# Substitutions at the interface of a nanobody with a PABC domain

## The starting interface

The starting design was a 121-residue nanobody (VHH) whose three binding loops lay against helices of the PABC domain of Schizosaccharomyces pombe polyadenylate-binding protein (cytoplasmic and nuclear). All structures and outcomes here were computed predictions, not laboratory measurements.

Target sequence: PERFTAADLAAVPEESRKQVLGELLYPKVFVREEKLSGKITGMLLEMPNSELLELLEDDSALNERVNEAIGVLQEFVD

Starting nanobody: QVQLVESGGALVQPGGSLRLSCAASGFIFRISAMRWYRQAPGKEREWVAGIMAGSSVIKYEDSVKGRFTISRDDARNTVYLQMNSLKPEDTAVYYCAKIKFTRGGDEELYWGQGTQVTVSS

The two are predicted to dock like this:
């Protein structure tokens, strides 16, 4: 239940930081898009870690990024 | 290194119960989504249940709803699968799994070694 802070992320080895951010993003993406949640989370991980930390604290901004990713996937499939 | 070690599999009679455990290490367990899968002989591995961080979302495959309960103990880095009212068709190797997030979005999984559950008279 505790928040995961920038300091917490800094204590994680660099090569593991994307995995950690993915774990934190995944439940928030899942409630918006169950079927594609893993794919969308992976797409979001292309962003810099500092931006991802901001999204974890701003549900509205995160939802907009998720919507953008869904749009990309629909264009690709179509 | 991510390690997932399942235990608790056994031979039980139909209608019986078992509790499976998955001991996890090598990652921050409390923020991770965890899943159980199973694989019957000659069949593809199938998803059974999943639990998000903080037990915030719990989902089950239709055939096990009402009979199986997934739970987690973040202090012990362990996820559980309580299996009640077991049927012969539940016979399988049960695997604990966690998502490996890769940039660009393909979902890969880390797997445990599995634990055998056999439901037979």
């Amino acid at each position: 239940p505790e928040r995961f802070t920038a300091a917490d992320l800094a204590a994680v080895p660099e090569e593991s930081r994307k995995q950690v951010l993915g774990e934190l993003l995944y439940p928030k993406v899942f409630v918006r898009e169950e079927k594609l949640s893993g794919k969308i989370t992976g797409m979001l991980l292309e962003m810099p870690n500092s931006e991802l930390l901001e999204l974890l604290e701003d549900d509205s901004a995160l939802n907009e990024r998720v919507n953008e990713a869904i749009g990309v996937l629909q264009e690709f499939v179509d | 290194q991510v390690q997932l070690v399942e235990s608790g599999g056994a031979l039980v009679q139909p209608g019986g119960s078992l509790r499976l455990s998955c001991a996890a290490s090598g990652f921050i367990f409390r923020i991770s989504a965890m899943r159980w899968y199973r694989q019957a002989p000659g069949k593809e591995r199938e998803w059974v249940a999943g639990i998000m961080a903080g037990s915030s979302v719990i989902k089950y495959e239709d055939s096990v709803k009402g009979r199986f309960t997934i739970s987690r103990d973040d202090a012990r880095n362990t996820v559980y699968l309580q299996m009640n009212s077991l049927k012969p068709e539940d016979t399988a190797v049960y695997y604990c799994a966690k998502i490996k997030f890769t940039r660009g979005g393909d979902e890969e999984l880390y797997w445990g070694q599995g634990t055998q559950v056999t439901v037979s008279s």

Numbering runs sequentially along each chain, without an antibody scheme. In CDR1, Ile28 and Ile31 met a hydrophobic patch around target Phe4, while Ser32 and Arg35 hydrogen-bonded to target Glu23 and Tyr26, respectively. CDR2 covered target Phe30. In CDR3, Phe101 lay between target Gly22, Tyr26 and Thr41, and the following residues reached target Lys18, Lys39 and Leu45.

## The Tyr26 helix and the Lys18–Leu45 patch

The first variant combined S32A, M52L and I99P. Ser32 had bonded to target Glu23, Met52 had touched target Tyr26 and Phe30, and Ile99 had touched Tyr26 while bonding through its backbone to target Gln19. The result was a slight predicted gain, and this variant became the parent, the basis for further substitutions. Ala32 lost its bond, Leu52 added target Pro27, and Pro99 kept the isoleucine's contacts. Broader packing may have outweighed the lost bond.

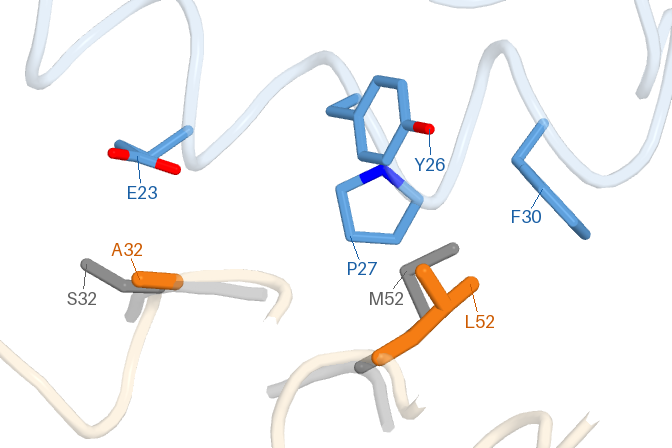
M52L and S32A beside target Glu23, Tyr26, Pro27 and Phe30, with old side chains gray, new ones orange and target residues blue. The close-ups each come from a single predicted structure, whose polar contacts are dashed; only those that persist from model to model count as bonds in the text.

P99L replaced the proline that contacted target Gln19 and Tyr26. It was slightly favored by the calculation and carried forward. Leu99 stayed against Tyr26 but lost the Gln19 bond, while binder Gly104 regained a backbone bond to target Lys39. These contacts did not clearly explain the gain.

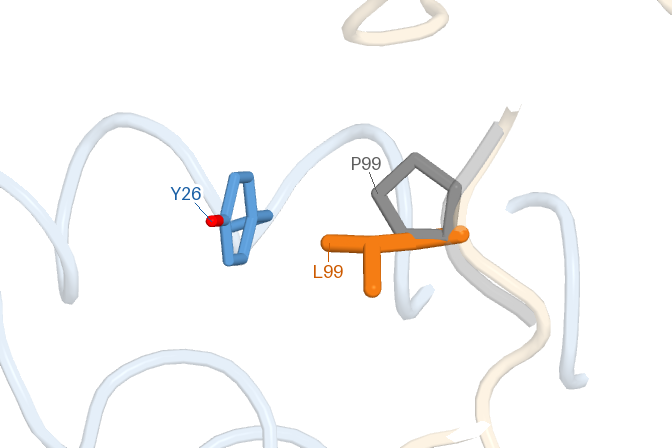
P99L beside target Tyr26.

V57G, L99P and R103P altered a valine on target Phe30, the leucine on target Tyr26 and an arginine against target Lys18. Together they were predicted to be neutral, and the parent was retained. Pro103 packed against target Lys18, Leu45 and Glu46, but Gly57 hardly reached Phe30, and binder Gly104 lost bonds to target Lys39 and Glu46. Gains and losses may have cancelled.

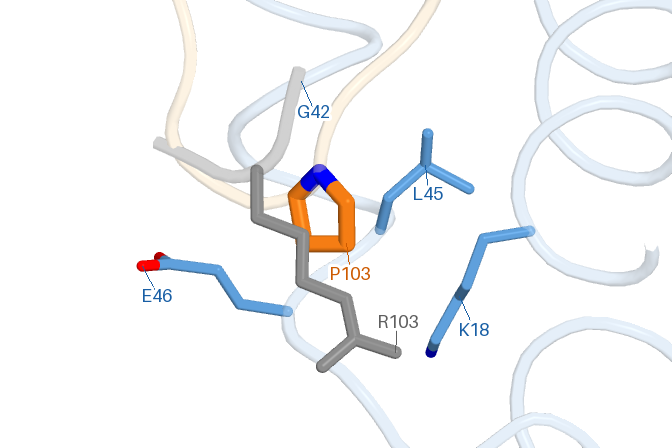
R103P among target Lys18, Gly42, Leu45 and Glu46.

R103P was next combined with A32S and A33G. In the parent, Arg103 lay against target Lys18, Ala32 grazed target Glu23 and Ala33 touched target Tyr26. The set was predicted to be beneficial and became the parent. Ser32 recovered its Glu23 bond, Gly33 left Tyr26, and Pro103 again met target Lys18, Leu45 and Glu46. The restored bond and relief of repulsion between positive charges plausibly contributed, although neither was isolated.

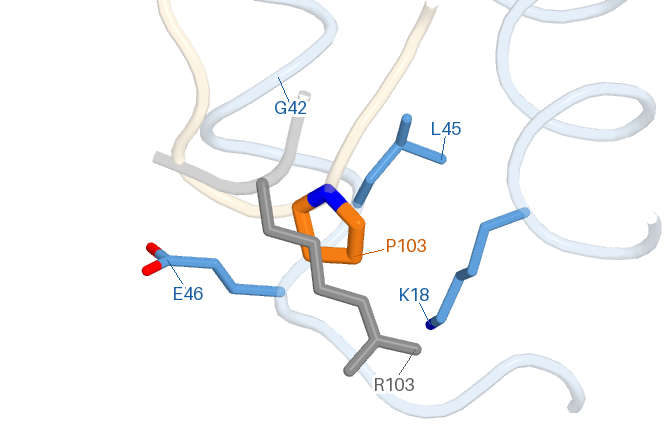
R103P with target Lys18, Gly42, Leu45 and Glu46.

L52M, L99P and P103R changed the leucines on target Tyr26 and the proline on the Lys18–Leu45 patch. A large predicted loss followed, and the variant was dropped. Met52 lacked the contact with target Pro27, Pro99 left Tyr26, and Arg103 returned a positive charge to the vicinity of Lys18. Thinner packing together with repulsion was a likely cause.

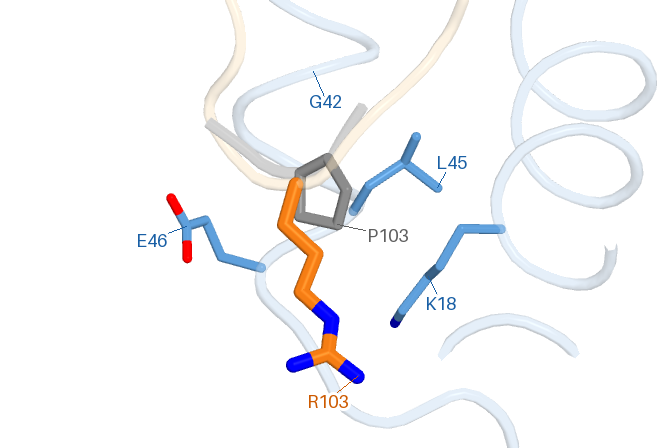
P103R near target Lys18, Gly42, Leu45 and Glu46.

## Hydrophobic surfaces at Phe30 and Val20

V57T placed a hydroxyl in a side chain resting on target Phe30. It was predicted to be neutral and was not kept. Thr57 preserved the contact, probably because threonine shares valine's branched shape.

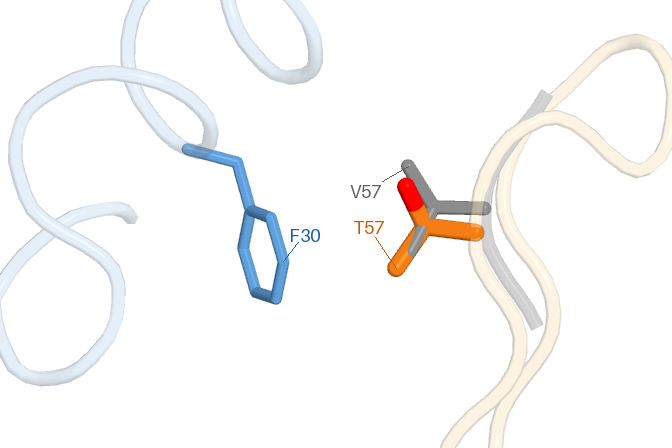
V57T beside target Phe30.

I31Y enlarged a residue touching target Val20, Glu23 and Leu24. The calculation showed no clear preference, so Ile31 stayed. Tyr31 traded Glu23 for target Phe4, and binder Arg30 formed a salt bridge with target Glu2, suggesting room for a ring but little benefit from one.

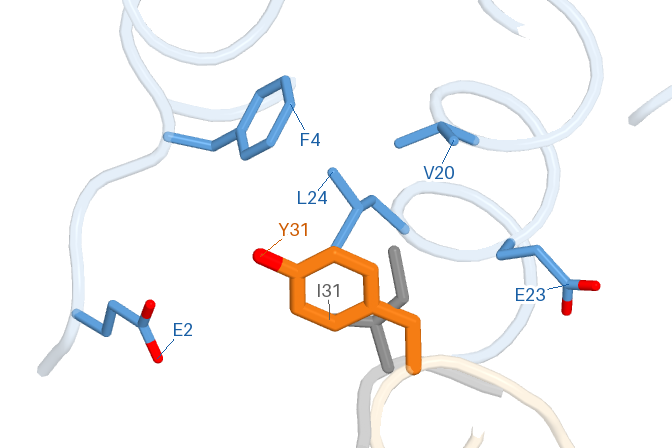
I31Y among target Glu2, Phe4, Val20, Glu23 and Leu24.

## Around Glu23 and Tyr26

S32R, F101Y and G105H replaced the serine bonded to target Glu23, the phenylalanine nestled between helices, and a glycine skimming target Lys39 and Gly42. The combination was predicted to be strongly deleterious and was discarded. The nanobody could not be placed reliably, so its contacts offered no explanation.

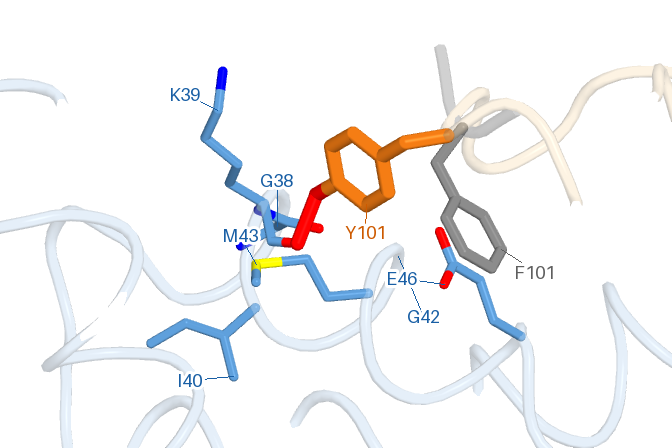
F101Y, with the old binder laid onto the new pose, near target Gly38, Lys39, Ile40, Gly42, Met43 and Glu46.

S32R alone changed the same partner of target Glu23. It too was strongly disfavored and rejected, again leaving the binding geometry uncertain. Although arginine complements glutamate in charge, it probably needed more room than this site offered. It could thus account for the preceding loss, leaving the effects of F101Y and G105H unknown.

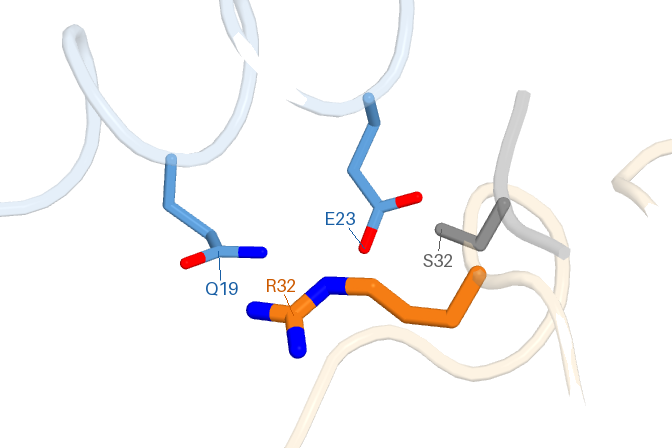
S32R near target Gln19 and Glu23.

L99P, on its own, replaced the leucine contacting target Gln19 and Tyr26. Predicted binding was essentially unchanged, and the parent stood. Pro99 lost Tyr26 but kept the backbone bond to Gln19, while binder Asp106 and Glu107 gained bonds to the target backbone. This tolerance suggested that the earlier loss with L52M and P103R depended on one or both of those substitutions.

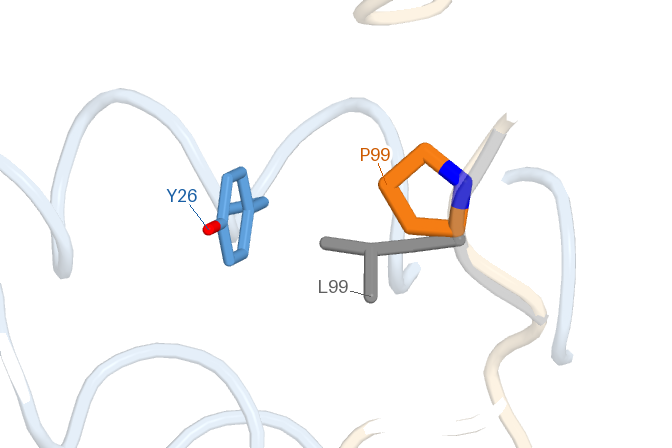
L99P beside target Tyr26.

R35W replaced the arginine hydrogen-bonded to target Tyr26. It was predicted to be neutral and was not adopted. Trp35 packed against the tyrosine while binder Glu107 bonded to it, apparently compensating for the arginine.

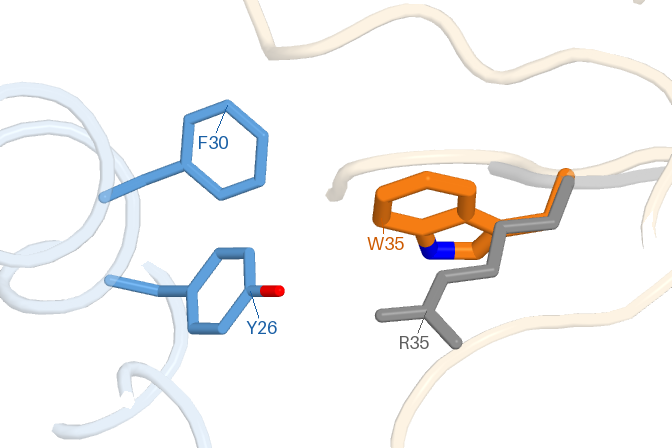
R35W near target Tyr26 and Phe30.

L52W, T102D and Y110H altered the leucine on target Tyr26, Pro27 and Phe30, a threonine grazing target Gly42 and Leu45, and a tyrosine grazing target Gln19. They were predicted to diminish binding and were set aside. Trp52 and Asp102 kept the same neighbors, His110 made no consistent contact, and binder Ile31 and Phe101 lost target Leu24 and Leu45, respectively. Looser hydrophobic packing may have been responsible.

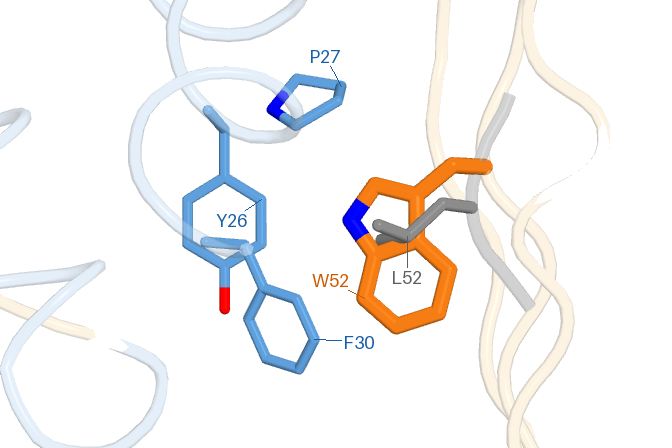
L52W against target Tyr26, Pro27 and Phe30.

## Along CDR3, from target Gln19 to Lys39

S32Y, G105Q and D106E changed the serine bonded to target Glu23, the glycine near target Gly42 and an aspartate salt-bridged to target Lys39. The predicted loss was large, and the parent remained. The nanobody shifted: Tyr32 met target Gln19, Gln105 stayed peripheral, and Glu106 touched Lys39 without a salt bridge. Binder Arg35 also lost its bond to target Tyr26. Bulk at position 32 was again a plausible cause, though not isolated here.

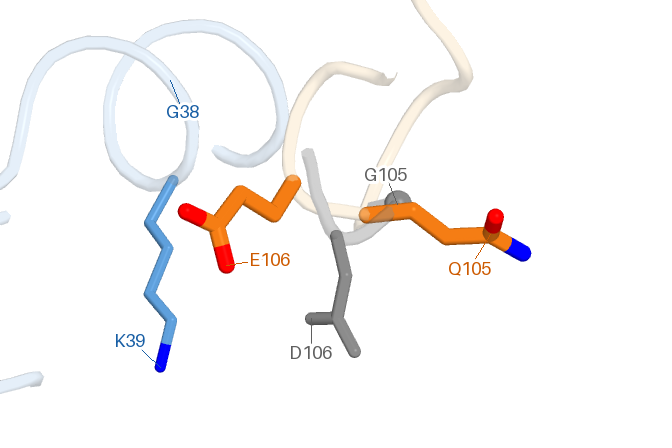
D106E and G105Q beside target Gly38 and Lys39.

L99N put a polar residue in place of the leucine on target Tyr26. The calculation was indifferent, and leucine was retained. Asn99 left Tyr26 but preserved the backbone bond to target Gln19, consistent with a minor role for this side chain.

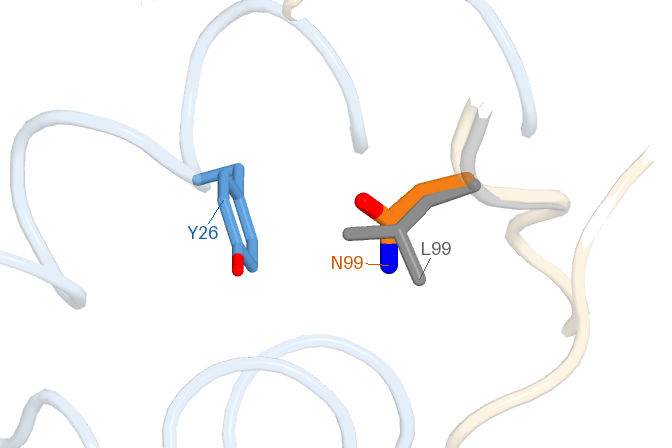
L99N beside target Tyr26.

T102Y, G105E and D106W replaced the threonine and glycine bordering target Gly42 and the aspartate paired with target Lys39. The variant was predicted to be deleterious and was not kept. Tyr102 and Glu105 remained marginal, while Trp106 lay against target Lys39, Met43 and Leu73. The added packing may not have repaid the lost salt bridge.

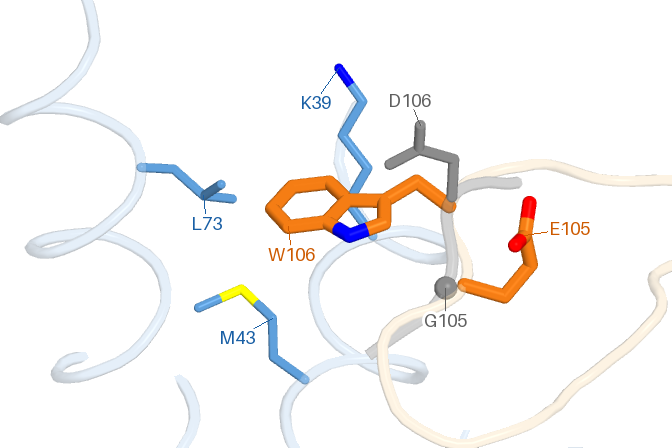
D106W and G105E near target Lys39, Met43 and Leu73.

L52V, V57I and F101I changed the CDR2 leucine and valine on target Phe30 and the ring spanning target Gln19 to Leu45. The calculation strongly disfavored this variant. Ile57 added target Val31, but Val52 retained only target Pro27, and Ile101 stopped packing against Gln19 and Leu45. Binder Ser32 also lost its bond to target Glu23. The smaller side chains probably underfilled the center of the interface.

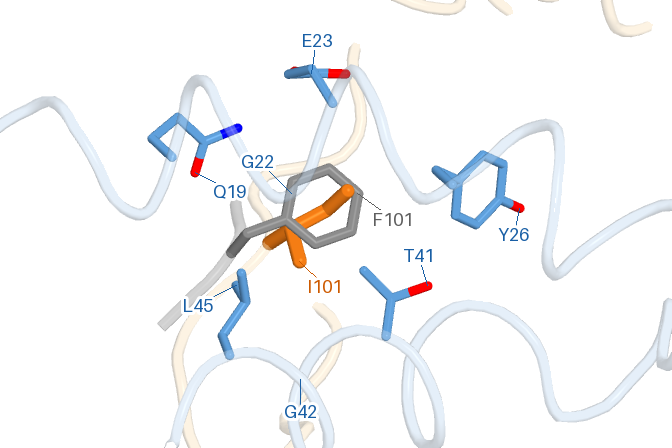
F101I among target Gln19, Gly22, Glu23, Tyr26, Thr41, Gly42 and Leu45.

## The interface as a whole

The best design was the fourth variant, which differed from the start by A33G, M52L, I99L and R103P. It showed a large predicted gain over the starting design, and its interface was modelled with confidence.

Final nanobody: QVQLVESGGALVQPGGSLRLSCAASGFIFRISGMRWYRQAPGKEREWVAGILAGSSVIKYEDSVKGRFTISRDDARNTVYLQMNSLKPEDTAVYYCAKLKFTPGGDEELYWGQGTQVTVSS

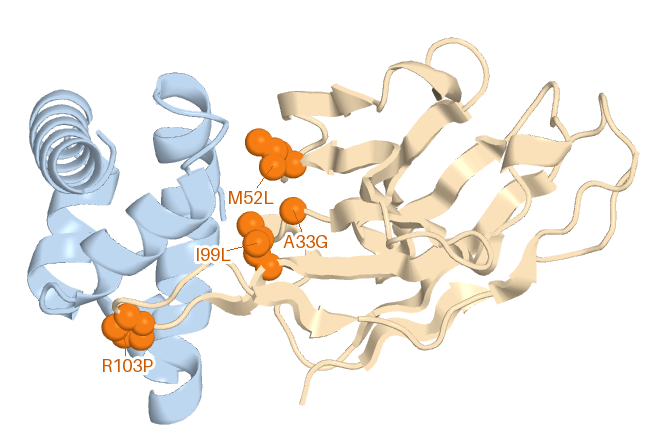
The final complex, with the target pale blue, the binder pale orange and side chains that differ from the start as orange spheres.

The predictions favored a hydrophobic center on the binder: Phe101 between the target helices, Leu52 across target Tyr26, Pro27 and Phe30, and uncharged Pro103 beside target Lys18. Around it, they favored small, polar Ser32 facing target Glu23, and retained salt bridges from Lys98, Lys59 and Asp106 to target Glu23, Glu34 and Lys39, respectively. Binder positions 31, 35, 57 and 99 tolerated the single substitutions tried.

The clearest feature to avoid was a bulky residue at binder position 32. On evidence from combined substitutions only, the predictions also disfavored a positive charge at 103, smaller side chains at 52 and 101, and replacement of Asp106.